# Designing a minibinder for a Campylobacter periplasmic heavy metal sensor

The target is a periplasmic heavy metal sensor from Campylobacter iguaniorum, possibly a single domain of it.

Target sequence: MRIFIIFFMLFAFAFGDGHKYKHKYIYNNDLSFLDLSQNQQEEIKNILKNYSKKLKHLRELKDDIEDEKEDLFEESEFDKDKFIELQTDYEMTLLSLQAELLAQIHAVLDKKQRKQLSKNLEHWNIR

Starting binder: SIDAMLDVLLSEGLRDKEKGKKNLKKAMDIYKAVNATGDPALDGLKKRIKRVMKQIYIVVFDDDDKELAEAYEKVMAL

Predicted structure:
Amino acid sequence: MRIFIIFFMLFAFAFGDGHKYKHKYIYNNDLSFLDLSQNQQEEIKNILKNYSKKLKHLRELKDDIEDEKEDLFEESEFDKDKFIELQTDYEMTLLSLQAELLAQIHAVLDKKQRKQLSKNLEHWNIR
Amino acid sequence: SIDAMLDVLLSEGLRDKEKGKKNLKKAMDIYKAVNATGDPALDGLKKRIKRVMKQIYIVVFDDDDKELAEAYEKVMAL
């Protein structure tokens, strides 16, 4: 129970780098309703731990990109294409991590559990 | 062009962990070659290659793959 709340909070931090994501993040998608086995709980715990480490590296990339956007805005002409490239690079990397997280969770769950989770994905706030 | 090659390396590398590891090594080789020119006109390109390397590395990161991590950090330090 407490482990799943911590997992949900880690996911909130992944989306919370922007004010928009932080304010709209849905709390408390407790995975206890899935009746996870002990093996499944351990596998998901490790998946989320590794995801958290990747998010740390993503925050470093975000900082680098924000520095480049500041430099870009200081130029005499604003390179709109470069701005889009920088932001797209960040967003695509985040989406890749989120999709991989979902793929790893999906691989751990059985058919019944996947059906139950799919009905609650909005509350798990993977979007 | 190098930019087009980087676009392909990135798009493939973000979607598949095994392709990502291969493409990260290719991006590191490209960075080393470009860095070795010493040409300041290529500083923008070097910055783009490092970003591609970081993006792919974030996706393929694995605590247990110390060899890849060491190779990555050495190239990033160039």

Every structure and binding outcome described here is a computational prediction, not a measurement.

## Round 1: phenylalanine 61 to alanine

The binder's Phe61 sits in a loop, resting against the target's Lys53 and His57. What is the expected binding outcome with alanine there?

Likely comparable, so the starting design remains the current lead. Ala61 only grazes the target's Lys54, while the binder's Arg48 picks up the target's Glu85 and Asp89. The aromatic ring appears dispensable.

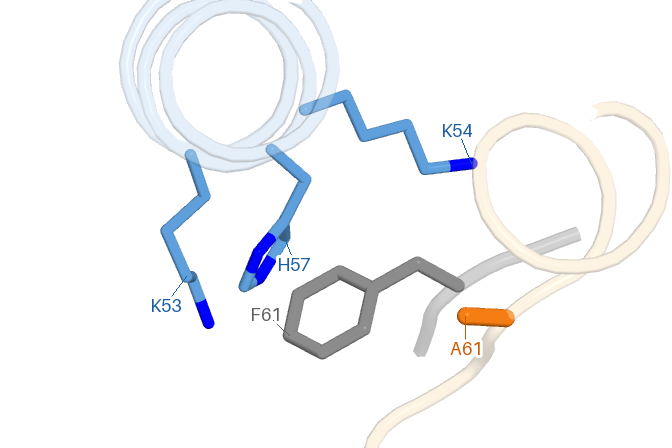
Phenylalanine 61 to alanine near the target's Lys53, Lys54 and His57, with the old side chain gray, the new one orange and target residues blue. Dashes in these pictures mark polar contacts in a single prediction; the text follows the consensus of the predictions, so the two can differ.

## Round 2: lysine 47 to arginine

Lys47, in the binder's third helix, brushes the target's Glu68. How does an arginine variant stack up against the current lead?

Roughly level in predicted binding, and it is not kept. Arginine preserves both the positive charge and the faint contact, which probably explains the tie.

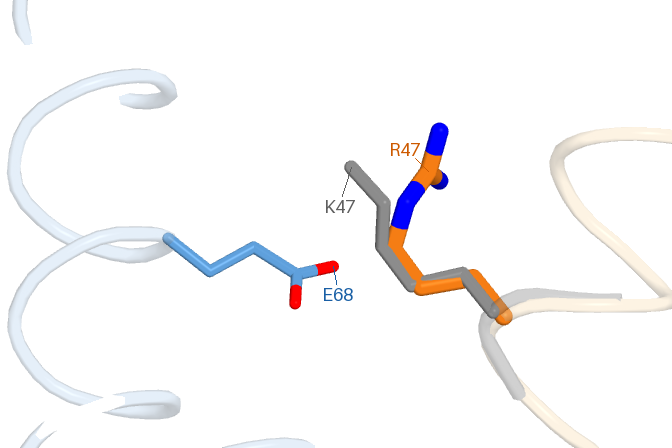
Lysine 47 to arginine beside the target's Glu68.

## Round 3: leucine 14 to serine

Leu14, in the binder's first helix, packs against the target's Met92 and makes a backbone hydrogen bond with Ser96. Does serine improve binding, or is it a liability?

It is a predicted liability and is dropped. Ser14 loses both interactions and hardly reaches Ser96. A small polar side chain probably cannot cover the hydrophobic methionine as leucine does.

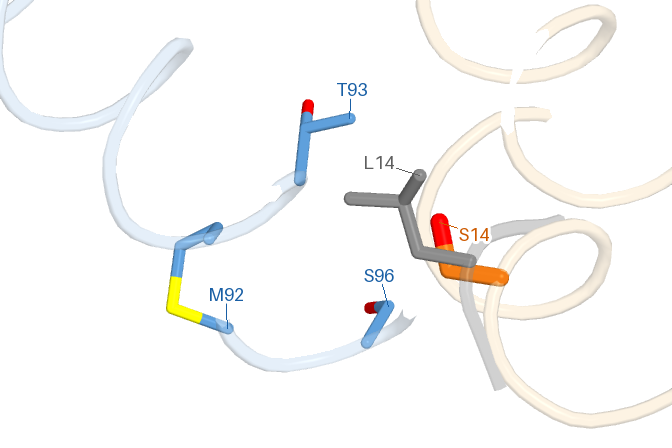
Leucine 14 to serine near the target's Met92, Thr93 and Ser96.

## Round 4: leucine 10 to glutamate, arginine 51 to tyrosine, aspartate 63 to leucine

The binder's Leu10 grazes the target's Asp89, and its Asp63 pairs with the target's Lys53. Its Arg51, in the third helix, forms salt bridges with the target's Glu68, Glu85 and Asp89 and packs against Ile65 and Leu86. What happens to binding when all three change?

Predicted binding falls sharply, and the current lead stands. Tyr51 still packs and hydrogen-bonds to Asp89, but has no salt bridges. Glu10 brings negative charge near that same aspartate, and Leu63 keeps its packing but loses the charge pair. Poorer charge matching is a plausible cause, though no substitution can be singled out.

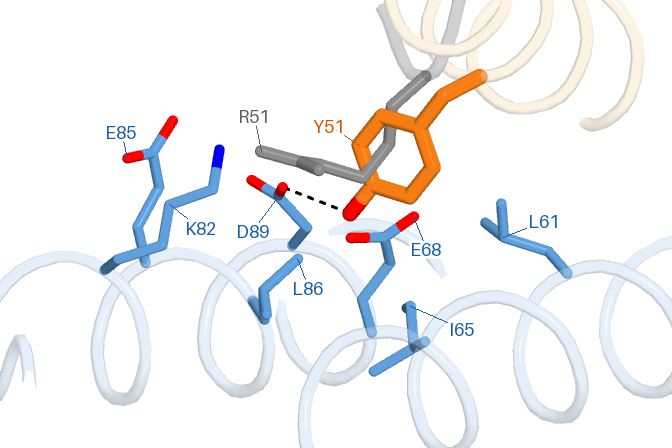
Arginine 51 to tyrosine among target residues including Glu68, Glu85 and Asp89.

## Round 5: isoleucine 58 to threonine

Ile58, in the binder's third helix, nestles among the target's His57, Leu58, Leu61, Thr93 and Leu97. What is the expected outcome with threonine?

Binding is likely improved, and this variant becomes the current lead. Thr58 retains all those neighbors except Leu61, which the binder's Lys54 also releases. A smaller, partly polar branched residue may suit this mixed pocket, but the contacts do not explain the gain.

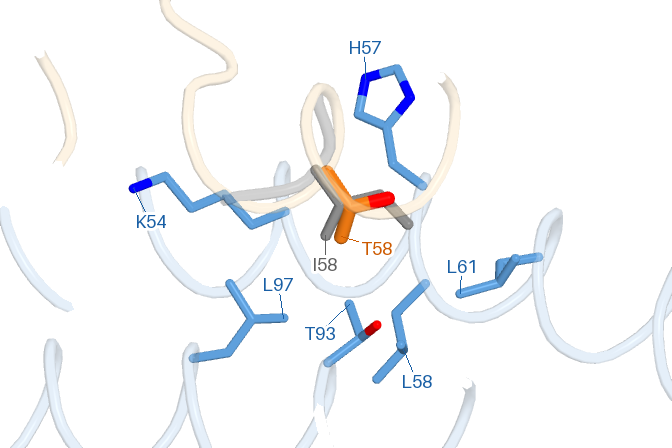
Isoleucine 58 to threonine amid the target's His57, Leu58, Leu61, Thr93 and Leu97.

## Round 6: glutamate 67 to alanine

Glu67, in the binder's fourth helix, has no lasting contact with the target. How does the alanine variant compare with the current lead?

It falls behind in predicted binding and is set aside. Ala67 makes no steady contact either, yet the binder's Arg51 loses the target's Glu85 and Leu86, and Leu14 loses its hydrogen bond. The effect seems indirect, perhaps a shift in how the binder sits.

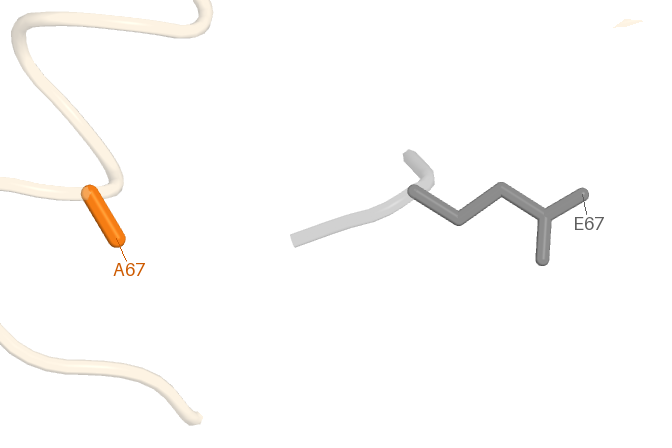
Glutamate 67 to alanine, with the old binder laid onto the new pose and no target residue close enough to draw.

## Round 7: arginine 15 to lysine, lysine 54 to alanine, phenylalanine 61 to methionine

The binder's Arg15 skims the target's Ser96, and its Lys54 forms a salt bridge with the target's Asp64. Phe61 lies against the target's Lys53, Lys54 and His57. Is this trio an improvement or a liability?

It is a large predicted liability and is discarded. Lys15 has no steady partner, Met61 keeps most of the loop's packing, and Ala54 cannot pair with Asp64. The missing salt bridge is a reasonable suspect, though this round does not isolate it.

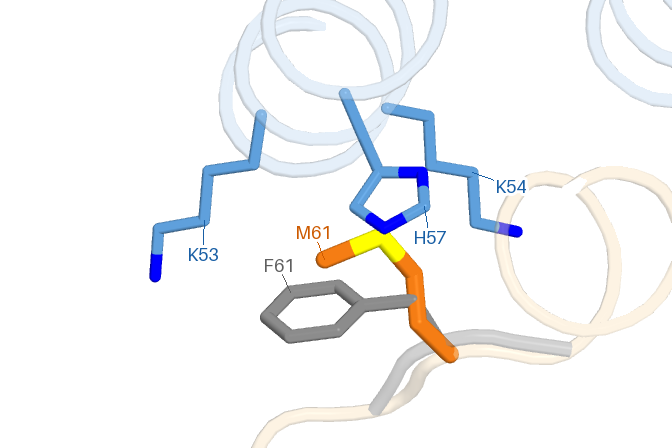
Phenylalanine 61 to methionine beside the target's Lys53, Lys54 and His57.

## Round 8: arginine 48 to leucine

Arg48, in the binder's third helix, only just reaches the target's Glu85. Suppose leucine replaces it: what happens to binding?

Predicted binding decreases, so arginine stays. Leu48 makes the same marginal contact, leaving no obvious structural cause. Positive charge may help near this acidic patch even without a steady salt bridge.

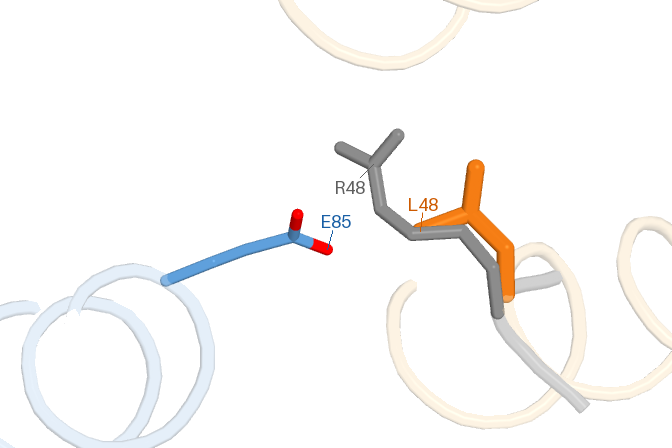
Arginine 48 to leucine near the target's Glu85.

## Round 9: leucine 10 to alanine, valine 59 to threonine, phenylalanine 61 to methionine

The binder's Val59 packs against the target's Leu97 and makes a backbone hydrogen bond with the target's Lys54. Leu10 grazes the target's Asp89, and Phe61 covers its Lys53, Lys54 and His57. What outcome is expected from changing all three?

Binding is likely impaired, and the current lead is unchanged. Ala10 loses touch, Met61 keeps the same partners, and Thr59 holds the hydrogen bond but not Leu97. Lost hydrophobic contact may contribute, although the effects cannot be separated.

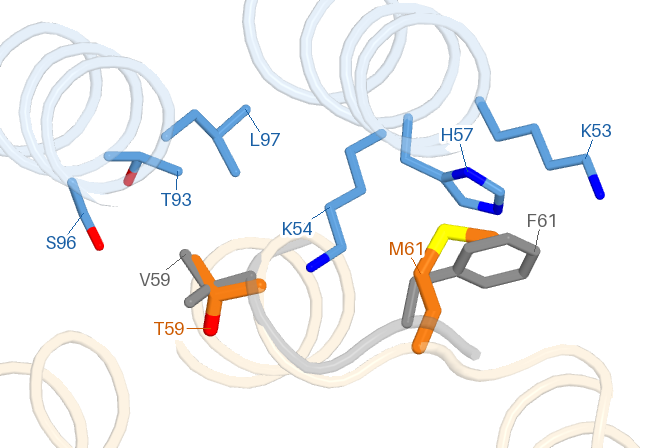
Phenylalanine 61 to methionine and valine 59 to threonine near target residues including Lys54, His57 and Leu97.

## Round 10: glutamine 55 to threonine

Gln55, in the binder's third helix, packs against the target's Leu61 and Asp89, hydrogen-bonding to the Asp89 backbone and to Thr93. How does threonine stack up?

It is predicted to trail the current lead and is not adopted. Thr55 merely rests against Thr93. It is probably too short to make the two hydrogen bonds that glutamine supplies.

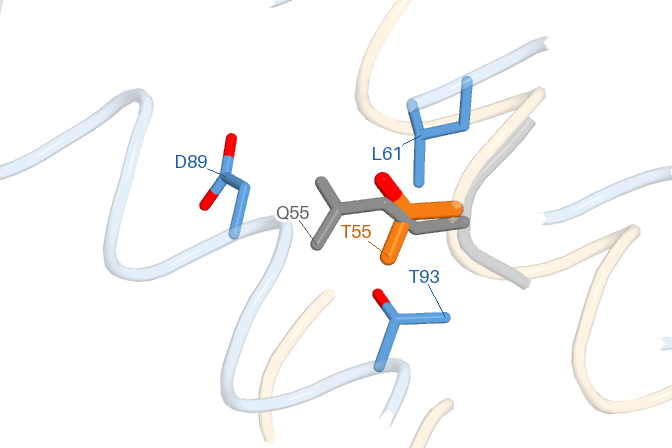
Glutamine 55 to threonine beside the target's Leu61, Asp89 and Thr93.

## Round 11: lysine 54 to tyrosine, phenylalanine 61 to tyrosine, aspartate 63 to alanine

The binder's Lys54 and Asp63 form salt bridges with the target's Asp64 and Lys53, respectively, and Phe61 also leans on Lys53 and its neighbors. Do these substitutions help binding or harm it?

They are predicted to harm it severely, and none is kept. No reliable bound arrangement emerges, so new contacts cannot be assigned. Removing two charge pairs at once may be responsible.

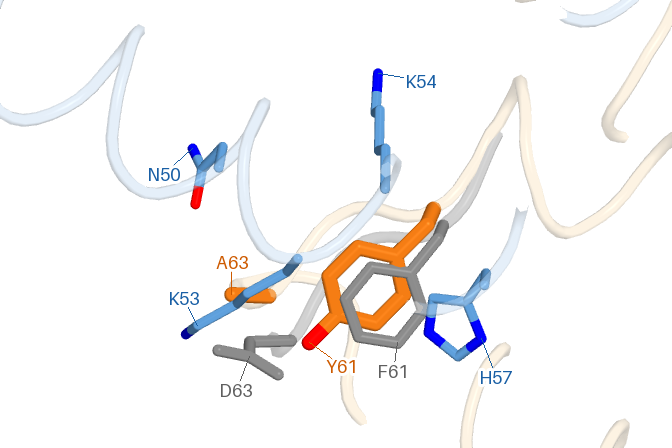
Phenylalanine 61 to tyrosine and aspartate 63 to alanine near the target's Asn50, Lys53, Lys54 and His57.

## Round 12: lysine 54 to glutamate

The binder's Lys54, in the third helix, pairs with the target's Asp64. What happens to binding if its charge is reversed?

Predicted binding drops, and lysine is retained. Glu54 packs against the target's Leu61 but sets a negative charge beside Asp64. Together with the alanine and tyrosine variants, this suggests that the position needs a positive charge.

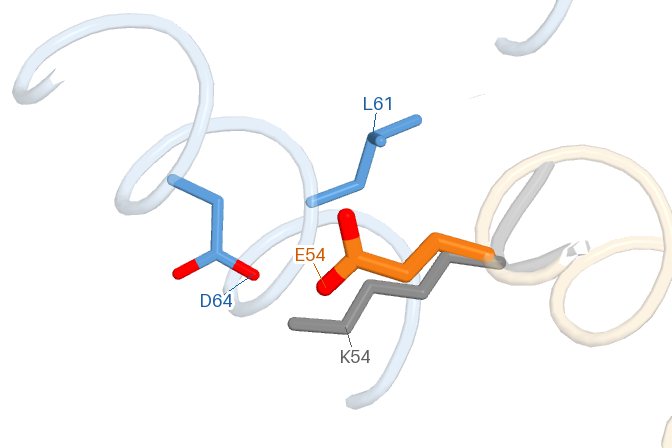
Lysine 54 to glutamate beside the target's Leu61 and Asp64.

## Round 13: lysine 17 to proline, tyrosine 31 to phenylalanine, glutamate 70 to alanine

In the current lead, Lys17 and Tyr31 of the second helix and Glu70 of the fourth make no steady target contact. What is the expected outcome of replacing them?

Binding is likely improved, and all three substitutions enter the current lead. Pro17 brushes the target's Glu100, while Phe31 and Ala70 still have no steady partner. The binder's Lys54 regains the target's Leu61, and Asp63 loses its packing against the target's Lys53. These small shifts hardly explain the gain, which may arise within the binder's fold and cannot be credited to one substitution.

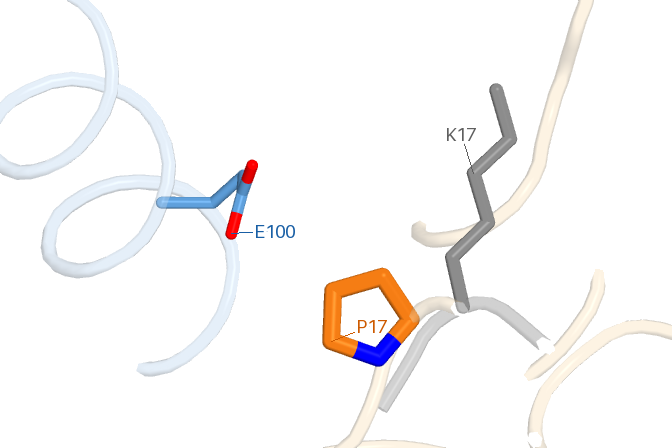
Lysine 17 to proline near the target's Glu100.

## Round 14: leucine 10 to phenylalanine, leucine 14 to asparagine, valine 59 to asparagine

The binder's Leu10 skims the target's Asp89, while Leu14 and Val59 pack against the target's Met92 and Leu97, respectively. How does this triple variant compare with the current lead?

It lands far behind in predicted binding and is dropped. Phe10 reaches Met92 and Thr93, but Asn14 leaves Met92, now packing and hydrogen-bonding only with Ser96, and Asn59 gives up Leu97. Polar amides probably suit these hydrophobic spots poorly, in keeping with the earlier serine result at position 14.

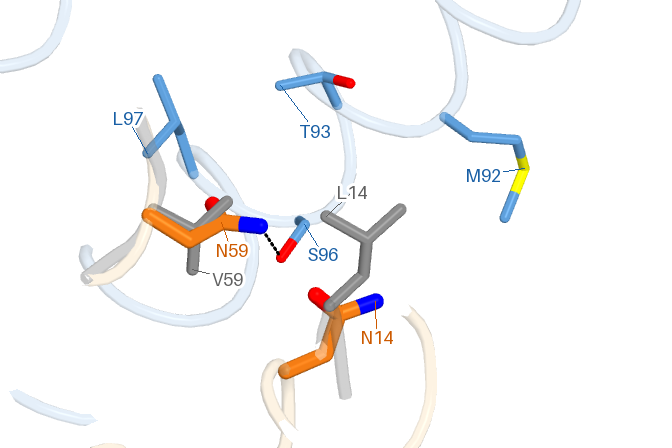
Valine 59 to asparagine and leucine 14 to asparagine near the target's Met92, Thr93, Ser96 and Leu97.

## Round 15: glycine 13 to alanine, methionine 53 to leucine, phenylalanine 61 to alanine

The binder's Gly13 and Met53 have no steady target partners, and Phe61 rests on the target's Lys53 and His57. Is this set an improvement or a liability?

Neither: it is predicted to be neutral, and the current lead stays. Ala13 and Leu53 remain out of steady contact, and Ala61 keeps only His57. Again the ring seems to add little.

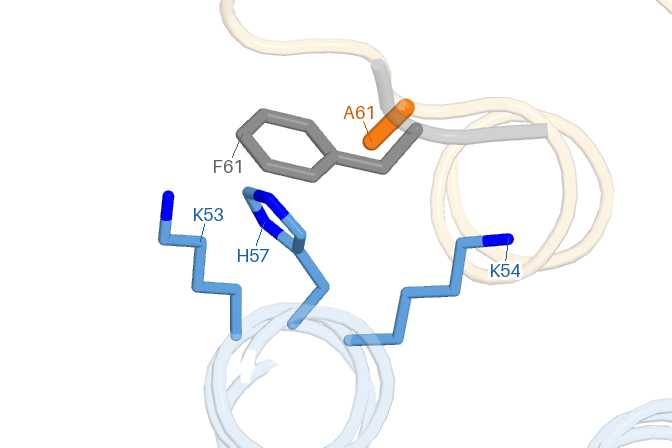
Phenylalanine 61 to alanine near the target's Lys53, Lys54 and His57.

## Round 16: leucine 14 to isoleucine, arginine 51 to asparagine, phenylalanine 61 to tyrosine

The binder's Leu14 touches the target's Met92 and Ser96, Arg51 bridges its Glu68, Glu85 and Asp89, and Phe61 meets its Lys53 and His57. What happens to binding with these three substitutions?

Predicted binding decreases steeply, and the variant is discarded. Ile14 and Tyr61 preserve the old contacts, but Asn51 manages only a hydrogen bond to Glu68. Losing arginine's charge and reach is the likeliest cause, although position 51 is never changed alone.

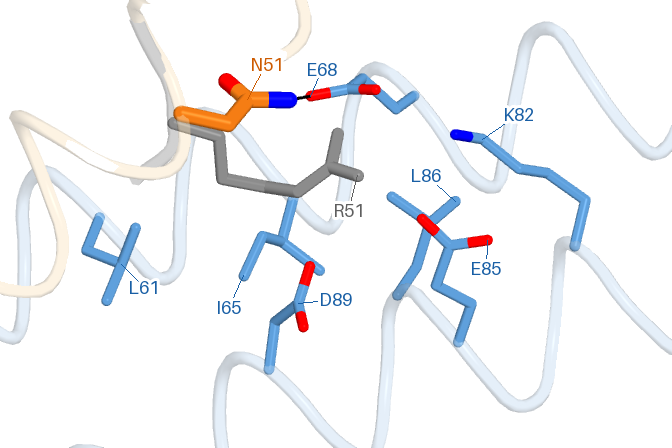
Arginine 51 to asparagine among target residues including Glu68, Glu85 and Asp89.

## The resulting design

The best design comes from round 13. It carries isoleucine 58 to threonine, lysine 17 to proline, tyrosine 31 to phenylalanine and glutamate 70 to alanine. It is predicted to bind far better than the starting design, with a confidently modelled interface.

Final binder: SIDAMLDVLLSEGLRDPEKGKKNLKKAMDIFKAVNATGDPALDGLKKRIKRVMKQIYTVVFDDDDKELAAAYEKVMAL

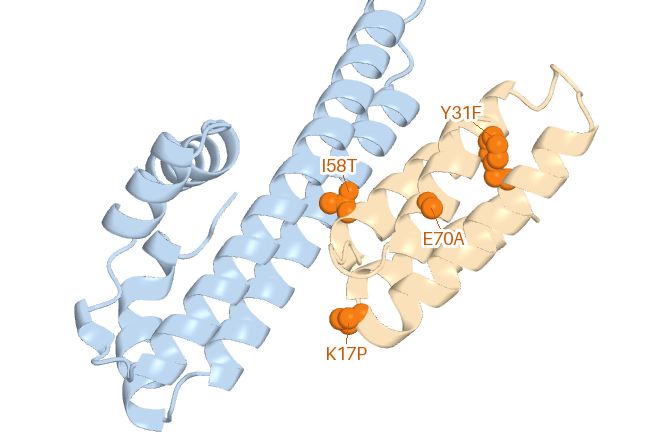
The whole final complex, with the target pale blue, the binder pale orange and side chains that differ from the start as orange spheres.

## What this target wants from a binder

The predictions favor a binder whose third helix presents long, positive side chains to the target's acidic residues: Arg51 toward Glu68, Glu85 and Asp89, Lys54 toward Asp64, and Arg48 near Glu85. On the same helix, they favor glutamine at 55, which hydrogen-bonds to the target's Asp89 and Thr93, and threonine over isoleucine at 58.

Hydrophobic side chains appear preferred at binder position 14, against the target's Met92, and at 59, against its Leu97. The evidence for Val59, like that for Arg51 and for Asp63 opposite the target's Lys53, comes only from combined substitutions. Binder position 61 tolerates alanine, and 47 tolerates arginine.

The predictions argue against removing those positive charges, placing acids beside the target's acids, shortening Gln55, or making positions 14 and 59 polar. Residues outside the interface also deserve care, since changing them moves predicted binding in both directions.